# Side-chain recognition between an antibody Fv and a spore protein

The target is the H-type small acid-soluble spore protein from Paenibacillus.

Target sequence: MEAYRAKEIAESPDMITVSYFGVPVFIERVNVEAGTARIHPIDSPEEEQTVPVDVLNEEFNNDSELPFL

Starting Fv, with heavy chain (HC) and light chain (LC) each numbered sequentially: VH: QVQLVESGGGVVRPGRSLRLSCAASGFTFSDYSMNWVRQAPGKGLEWVAYISKSGSSKYYRDSVKGRFTISRDDSKNTLYLQMNSLRTEDTAVYYCARKKEAPEVLGVKLRGTDVWGLGTTVTVSS VL: DIVMTQSPLSLSVTPGEPASISCRSSQSVLLFFGTYILDWYLQKPGHSPQLLIYLASNRYSGVPDRFSGSGSGTEYTLKISRVEAEDVGVYYCMQSLQGPPTFGQGTKLEIK

Backbone model:
Amino acid sequence: MEAYRAKEIAESPDMITVSYFGVPVFIERVNVEAGTARIHPIDSPEEEQTVPVDVLNEEFNNDSELPFL
Amino acid sequence: QVQLVESGGGVVRPGRSLRLSCAASGFTFSDYSMNWVRQAPGKGLEWVAYISKSGSSKYYRDSVKGRFTISRDDSKNTLYLQMNSLRTEDTAVYYCARKKEAPEVLGVKLRGTDVWGLGTTVTVSS
Amino acid sequence: DIVMTQSPLSLSVTPGEPASISCRSSQSVLLFFGTYILDWYLQKPGHSPQLLIYLASNRYSGVPDRFSGSGSGTEYTLKISRVEAEDVGVYYCMQSLQGPPTFGQGTKLEIK
Repeated sequence: MEAYRAKEIAESPDMITVSYFGVPVFIERVNVEAGTARIHPIDSPEEEQTVPVDVLNEEFNNDSELPFL
Repeated sequence: QVQLVESGGGVVRPGRSLRLSCAASGFTFSDYSMNWVRQAPGKGLEWVAYISKSGSSKYYRDSVKGRFTISRDDSKNTLYLQMNSLRTEDTAVYYCARKKEAPEVLGVKLRGTDVWGLGTTVTVSS
Repeated sequence: DIVMTQSPLSLSVTPGEPASISCRSSQSVLLFFGTYILDWYLQKPGHSPQLLIYLASNRYSGVPDRFSGSGSGTEYTLKISRVEAEDVGVYYCMQSLQGPPTFGQGTKLEIK
């Protein structure tokens, strides 16, 4: 997704989940200049990491699996 | 016993078509995503195509996109690869492979490619 | 595409001695902390590939414990603590985090 859209999601008063390779995650914060987002899985909030925003999607695959795993 | 058996390989001229089949047994086929992987003579492994367990997601390597179609028929426990407009560089042994249901990690089921078929040989030559 | 580069491409090992095979990825294949979407396969002569290691370090069922996998970042290693005659074949690493899934070029292991 675009960095500005990821930032809107991160700042939303609603807890909006997004897809990271089919894993539902929350966006904690976005660095728009770097094009990166700090994310964590909804089930494991301590597992934070920084990823490029372009690997995040608002749409989910119903299969709940990684596409190439 | 878990088993995958490919068929449909053969010798064909460039521009022709072949349909590969992969018969699955010994497991619940509809629970697994599937791949085709090929190996040219004397060369390494090359991923060809993927299909999700639901069949809703399909992916292809660039060199076969538009020519090859992966599909599955869960009622027959069979994976297919329709290969059109074959080229000499498509010559290879073709393996079907299932992705193992791995232990759940962070709320998802991660999978390795744990069962491979015996392979079927496709030769494309003039 | 993520390029997987194996080293060495061939190695010859005295039975009972250790072996180590490296796989370098052009980008990290990390999904989440400690979880790398990287597999190791062995193709014995005349056979189809078989899964050895998944998620960089997990042995597949029935794989002897002399096989171990490790790595982080872009560098991954398969180790065989004591090579046996049955270990002869070609070893491949593969990433499947990002499409297309890609294999290393293979490492042929032979017995001296």

All structures and binding effects described here are computed, not measured.

## CDR-H2 and the target's tail

The first mutant combines HC Y50V and HC K53I and is predicted to be neutral, leaving the starting design as the incumbent. HC Y50 hydrogen-bonds to target E65 and rests on P67. Valine has no hydroxyl for that bond but touches both P67 and F68, a trade that may even out. HC K53 only grazes target E65, so little is lost when isoleucine finds no partner.

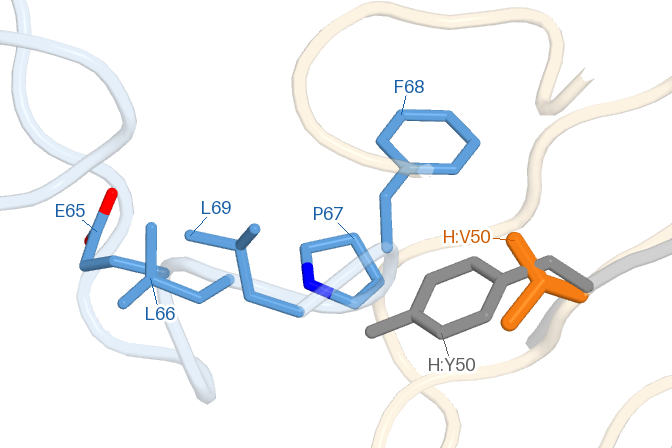
HC Y50V beside target E65, P67 and F68, with the old side chain gray, the new one orange and target residues blue. Only one of the repeated predictions is pictured each time, with dashes for its possible hydrogen bonds; only those that persist from model to model count as bonds in the text.

## CDR-L1 at target Y20 and Q49

LC L31V is expected to hurt binding and is dropped. The leucine lies against target Y20 and F21 while its backbone hydrogen-bonds to Y20 and Q49. The mutant cannot be placed reliably on the target, so its contacts are unknown. Valine branches at the β-carbon, next to the main chain, and might disturb those backbone bonds.

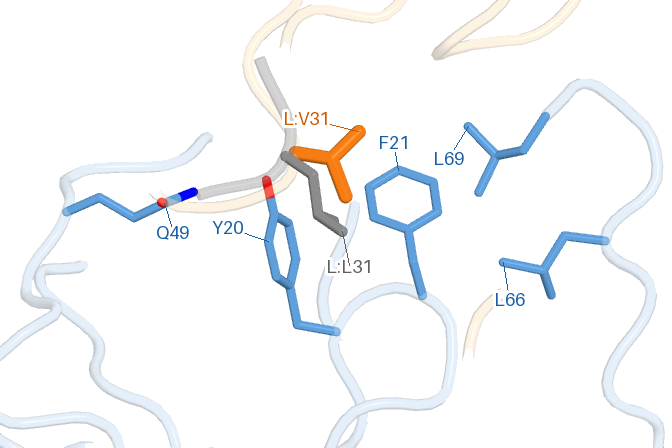
LC L31V with target Y20, F21 and Q49.

With LC L31W, predicted binding is about the same, and the incumbent stays. Tryptophan keeps the backbone bond to target Q49 and shifts its packing to V23. HC L106 replaces HC V108 against that valine, LC F33 gains a backbone bond to target E47, and HC S52 loses its bond to target D63. Extra bulk seems to be absorbed by rearrangement.

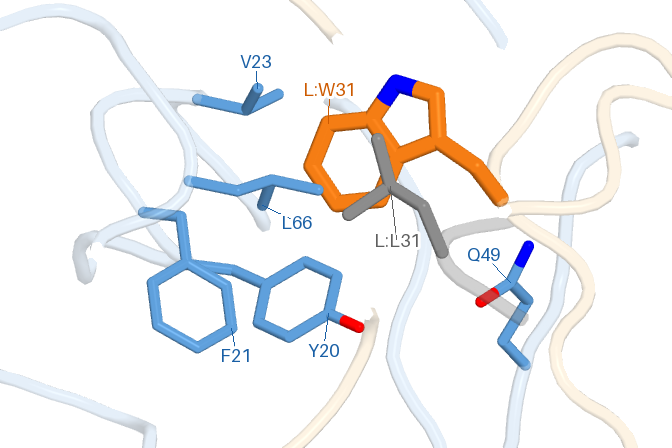
LC L31W with target Y20, F21, V23 and Q49.

## CDR-H3 between target V23 and the tail

Together, HC S56P, HC V108L and LC F33K make little predicted difference and are not kept. Leucine at HC 108 covers target V23 as valine did, and the proline gives up only a glancing contact with target D63. The lysine settles against target E47 without forming a salt bridge. HC Y50 and HC S52 lose their hydrogen bonds, while the backbone bond to target Y20 passes from LC L31 to LC L30.

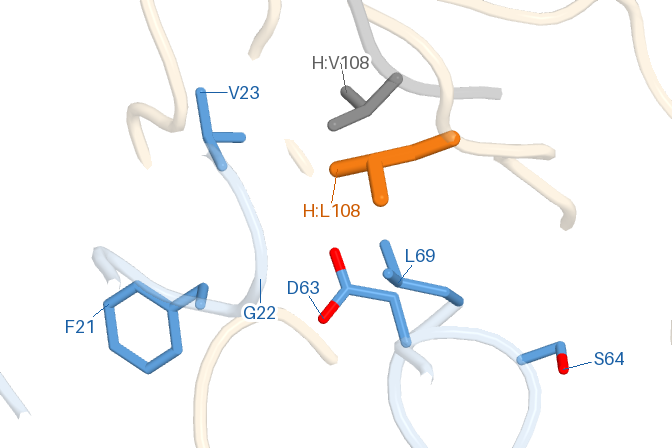
HC V108L near target F21, G22 and V23.

HC R111K is predicted to be neutral, so arginine remains. It forms a salt bridge with target E65 and leans on L69, whereas lysine merely brushes L69. LC L30 gains a backbone bond to target Y20. Either that compensates, or the salt bridge is worth little, as is common for ion pairs exposed to water.

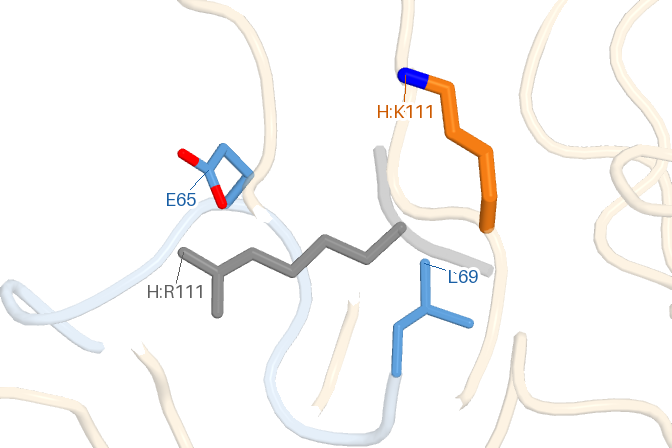
HC R111K with target E65 and L69.

## The target's strands

The LC Q27W mutant is predicted to bind more tightly and becomes the incumbent. Glutamine has no lasting contact, but tryptophan reaches target V51 and P52. Covering these nonpolar side chains with a broad indole ring probably explains the gain. Other contacts shift too: HC L106 meets target V23 and LC F32 meets target E47, while LC L31 leaves target F21 and HC S52 releases target D63.

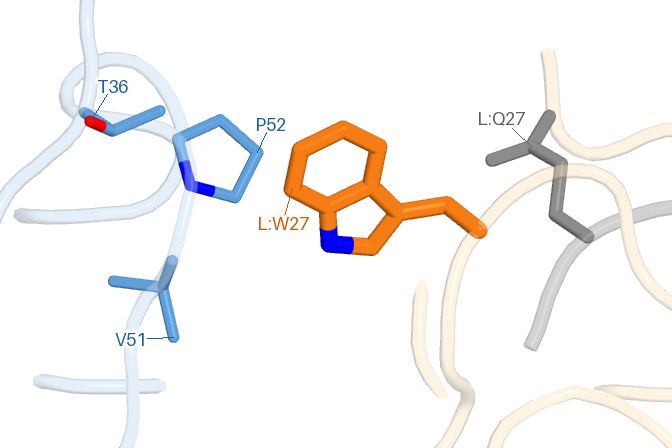
LC Q27W with target T36, V51 and P52.

HC L106M is expected neither to help nor to hurt, and is set aside. Leucine touches target V23, and the flexible methionine touches V23 and P41. Either hydrophobic side chain appears adequate here.

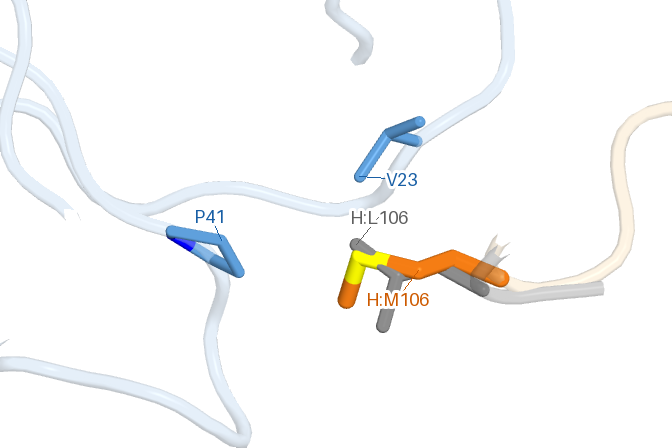
HC L106M with target V23 and P41.

## CDR-L3 around target F21 and D54

HC G112I, LC S96W and LC Q98R are jointly predicted to be beneficial, and all are carried forward. At LC 98, a glutamine lying on target F21 becomes an arginine that pairs with the carboxylate of target D54 and rests against V55. At LC 96, serine's contact with target F68 gives way to tryptophan's with L69. HC 112 has no steady contact in either form. Charge pairing and nonpolar burial are both plausible causes, which this mutant cannot separate.

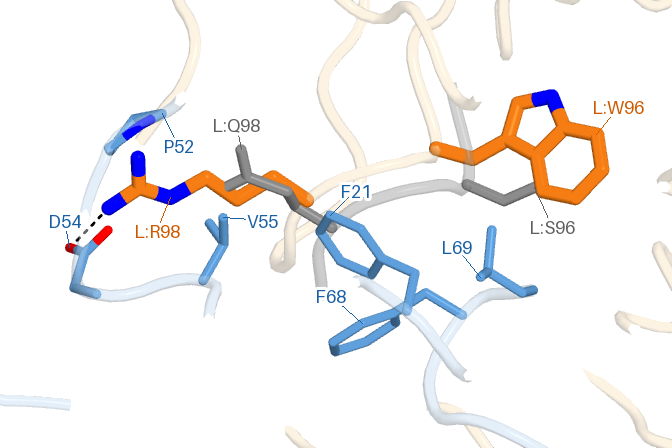
LC Q98R and LC S96W with target F21, D54, V55, F68 and L69.

When LC L97V accompanies the reversion LC R98Q, predicted binding is far weaker, and the incumbent stands. No dependable binding geometry emerges. Glutamine cannot supply the charge that pairs with target D54, and valine may be too short to replace leucine against target F21. Either swap could be responsible.

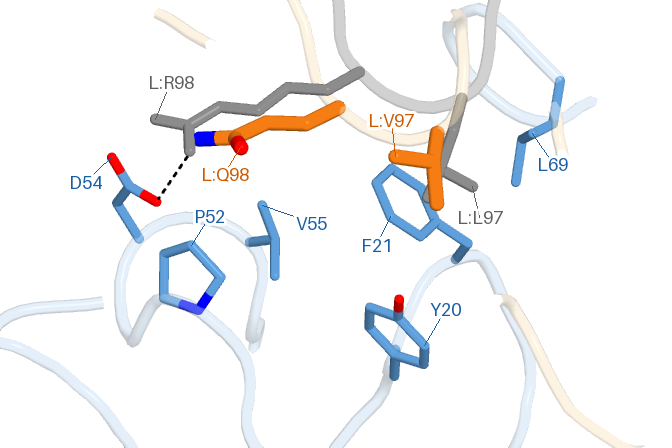
LC R98Q and LC L97V with target F21, D54 and V55.

A mutant carrying HC S57R, LC L31I and LC L97F is predicted to bind more weakly and is discarded. The arginine reaches target S64 from a previously idle position, and phenylalanine spreads from target F21 onto Y20, P52 and V55. Isoleucine touches target Y20 and F21 but lacks leucine's backbone bond to Q49. Meanwhile HC L106 leaves target V23 and P41, and HC L110 trades target L69 for F21. The new packing may not repay what it displaces.

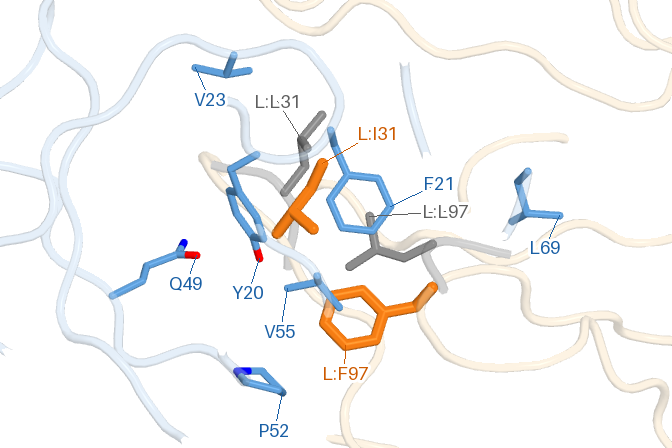
LC L31I and LC L97F with target Y20, F21, Q49, P52 and V55.

## CDR-H3 away from the contact surface

HC P103E is expected to help and joins the incumbent. Neither proline nor glutamate makes steady contact with the target, and the only change elsewhere is that LC F32 leaves target I39. The contacts do not explain the gain.

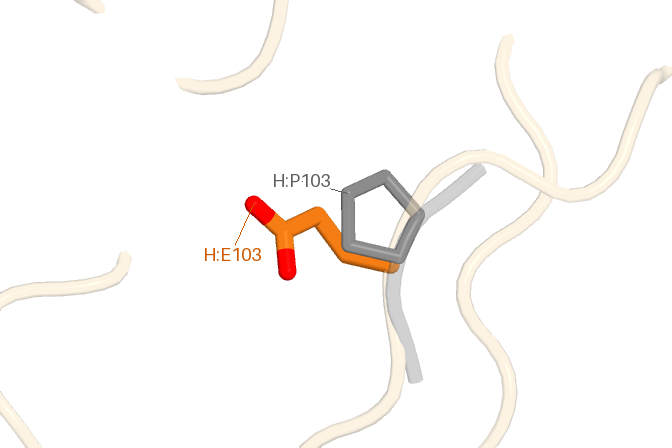
HC P103E, with no target residue near enough to draw.

## CDR-L1 and CDR-L3 across the strands and tail

The paired reversions LC W27Q and LC W96S are predicted to be deleterious, so both tryptophans stay. Glutamine gives up target V51 and scarcely reaches P52. Serine hydrogen-bonds to the backbone of target F68 and lies against that residue, leaving target L69 to LC I37. HC Y59 and HC V108 lose contact with target F68 and L66, respectively. The result fits the benefit already predicted for LC W27, without establishing one for LC W96.

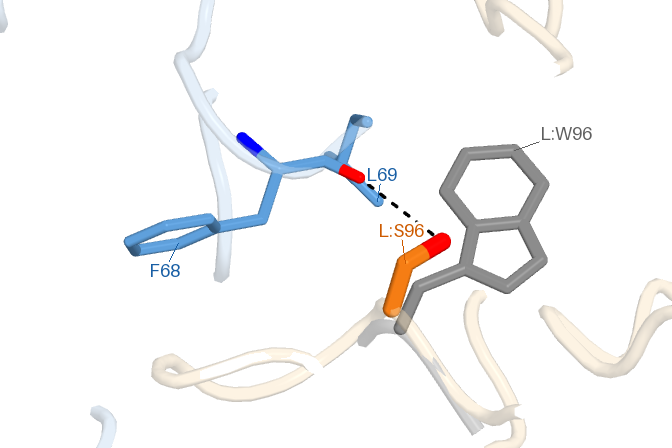
LC W96S with target F68 and L69.

Combining LC L31V, LC G99P and LC P101I is expected to hurt greatly, and none is kept. Valine touches target F21 but loses leucine's packing against Y20 and its backbone bond to Q49. The new proline makes fuller contact with target F68 than glycine did, and isoleucine maintains the contact of LC 101 with the same ring. LC L31V is a likely contributor, given its predicted cost alone, though moving a proline within CDR-L3 could also strain that loop.

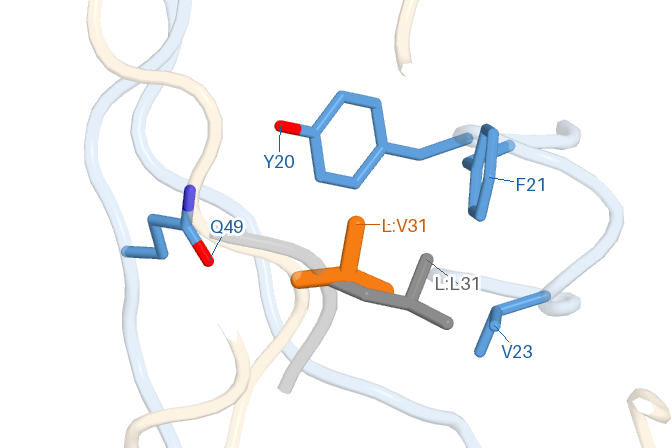
LC L31V with target Y20, F21, V23 and Q49.

With LC L30Q and LC F32V, predicted binding is stronger, and this mutant becomes the incumbent. Glutamine preserves leucine's backbone bond to target Y20 and its contact with Q49. Phenylalanine spans target Y20, V23, V25, P41, E47 and Q49, whereas valine touches only V23, where LC L31 now joins it. LC F33 loses its backbone bond to target E47. A smaller, less greasy loop may suit this partly polar surface, but the contacts offer no clear explanation, and neither swap is tested alone.

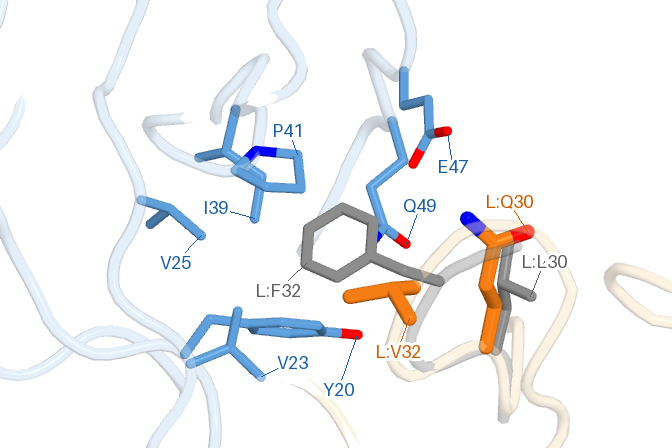
LC F32V and LC L30Q with target Y20, V23, P41, E47 and Q49.

The mutant with LC W27Q and LC R98Q is predicted to bind far more weakly and is not adopted. LC 27 loses its hold on target T36, V51 and P52. LC 98 falls back onto target F21, abandoning V55 and the salt bridge to D54. The penalty exceeds that of reverting LC 27 with LC 96, which suggests that the arginine matters, although the two mutants come from different incumbents.

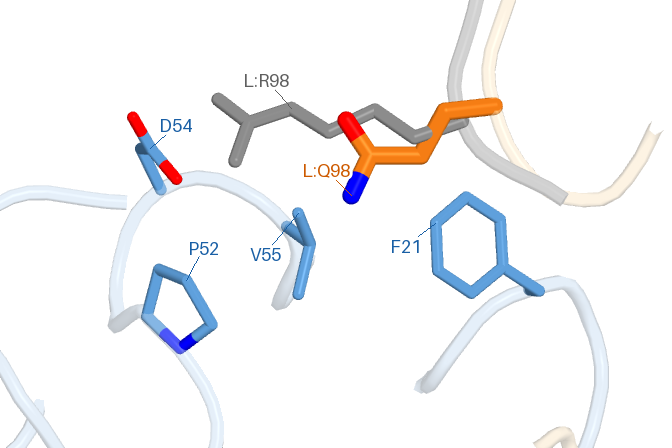
LC R98Q with target F21, P52, D54 and V55.

LC Q30W with LC I37F is predicted to be strongly deleterious, leaving the incumbent in place. Beforehand, the glutamine engages target Y20 and Q49, and the isoleucine just skims target L69. Afterwards, the modelled complex is too uncertain to read. The larger aromatic side chains may crowd the interface or reshape CDR-L1.

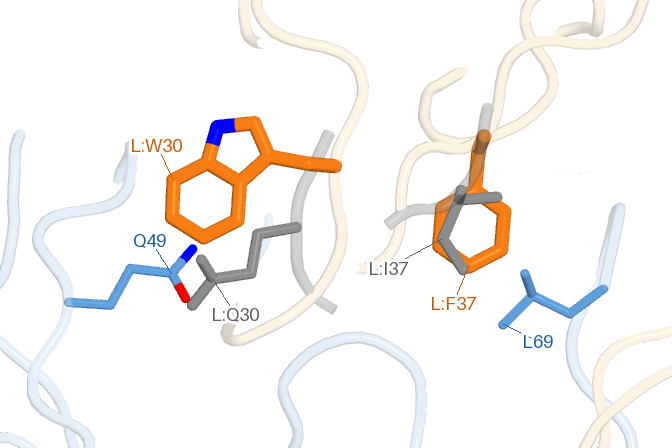
LC Q30W and LC I37F with target Q49 and L69.

## The whole interface

The best design carries HC P103E and G112I, together with LC Q27W, L30Q, F32V, S96W and Q98R. It is predicted to bind far more tightly than the starting Fv, and its interface is modelled with confidence.

Its sequence: VH: QVQLVESGGGVVRPGRSLRLSCAASGFTFSDYSMNWVRQAPGKGLEWVAYISKSGSSKYYRDSVKGRFTISRDDSKNTLYLQMNSLRTEDTAVYYCARKKEAEEVLGVKLRITDVWGLGTTVTVSS VL: DIVMTQSPLSLSVTPGEPASISCRSSWSVQLVFGTYILDWYLQKPGHSPQLLIYLASNRYSGVPDRFSGSGSGTEYTLKISRVEAEDVGVYYCMQWLRGPPTFGQGTKLEIK

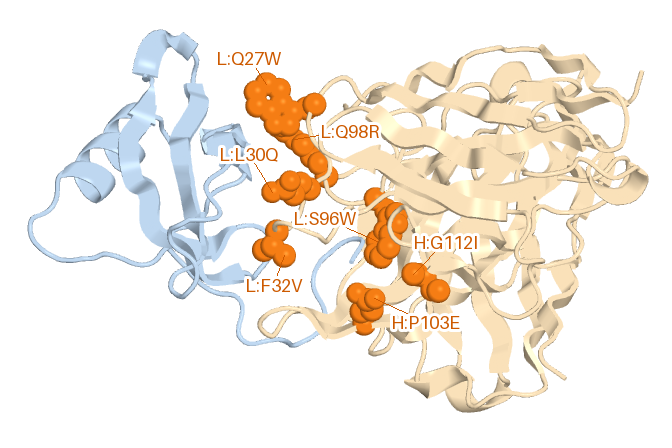
The final complex, with the target pale blue, the binder pale orange and side chains that differ from the start as orange spheres.

Along the target's strands, the predictions favor a large aromatic residue at LC 27 over target T36, V51 and P52, the clearest gain in contact traced to a single swap. They also favor a long, positive side chain at LC 98 beside target D54, though that evidence comes from combined swaps. Leucine suits LC 97 against target F21, and LC 30 and 31 appear to need side chains that let their backbones bond to target Y20 and Q49. Glutamine and leucine serve there, followed by a compact valine at LC 32.

At the tail, the modelled interface surrounds target F68 with HC W47, HC Y59 and LC P101, and target L69 with HC L110 and LC W96. HC K99 and HC R111 hydrogen-bond to the tail's backbone. Hydrophobic residues at HC 106 and 108 cover target V23 and tolerate conservative swaps. Glutamate is favored over proline at HC 103 for reasons that remain unclear.

The predictions argue against β-branched residues at LC 31, against enlarging LC 30 and 37 to aromatics together, and against combinations that remove LC W27 or LC R98 or replace LC L97. Broader packing alone does not ensure stronger predicted binding.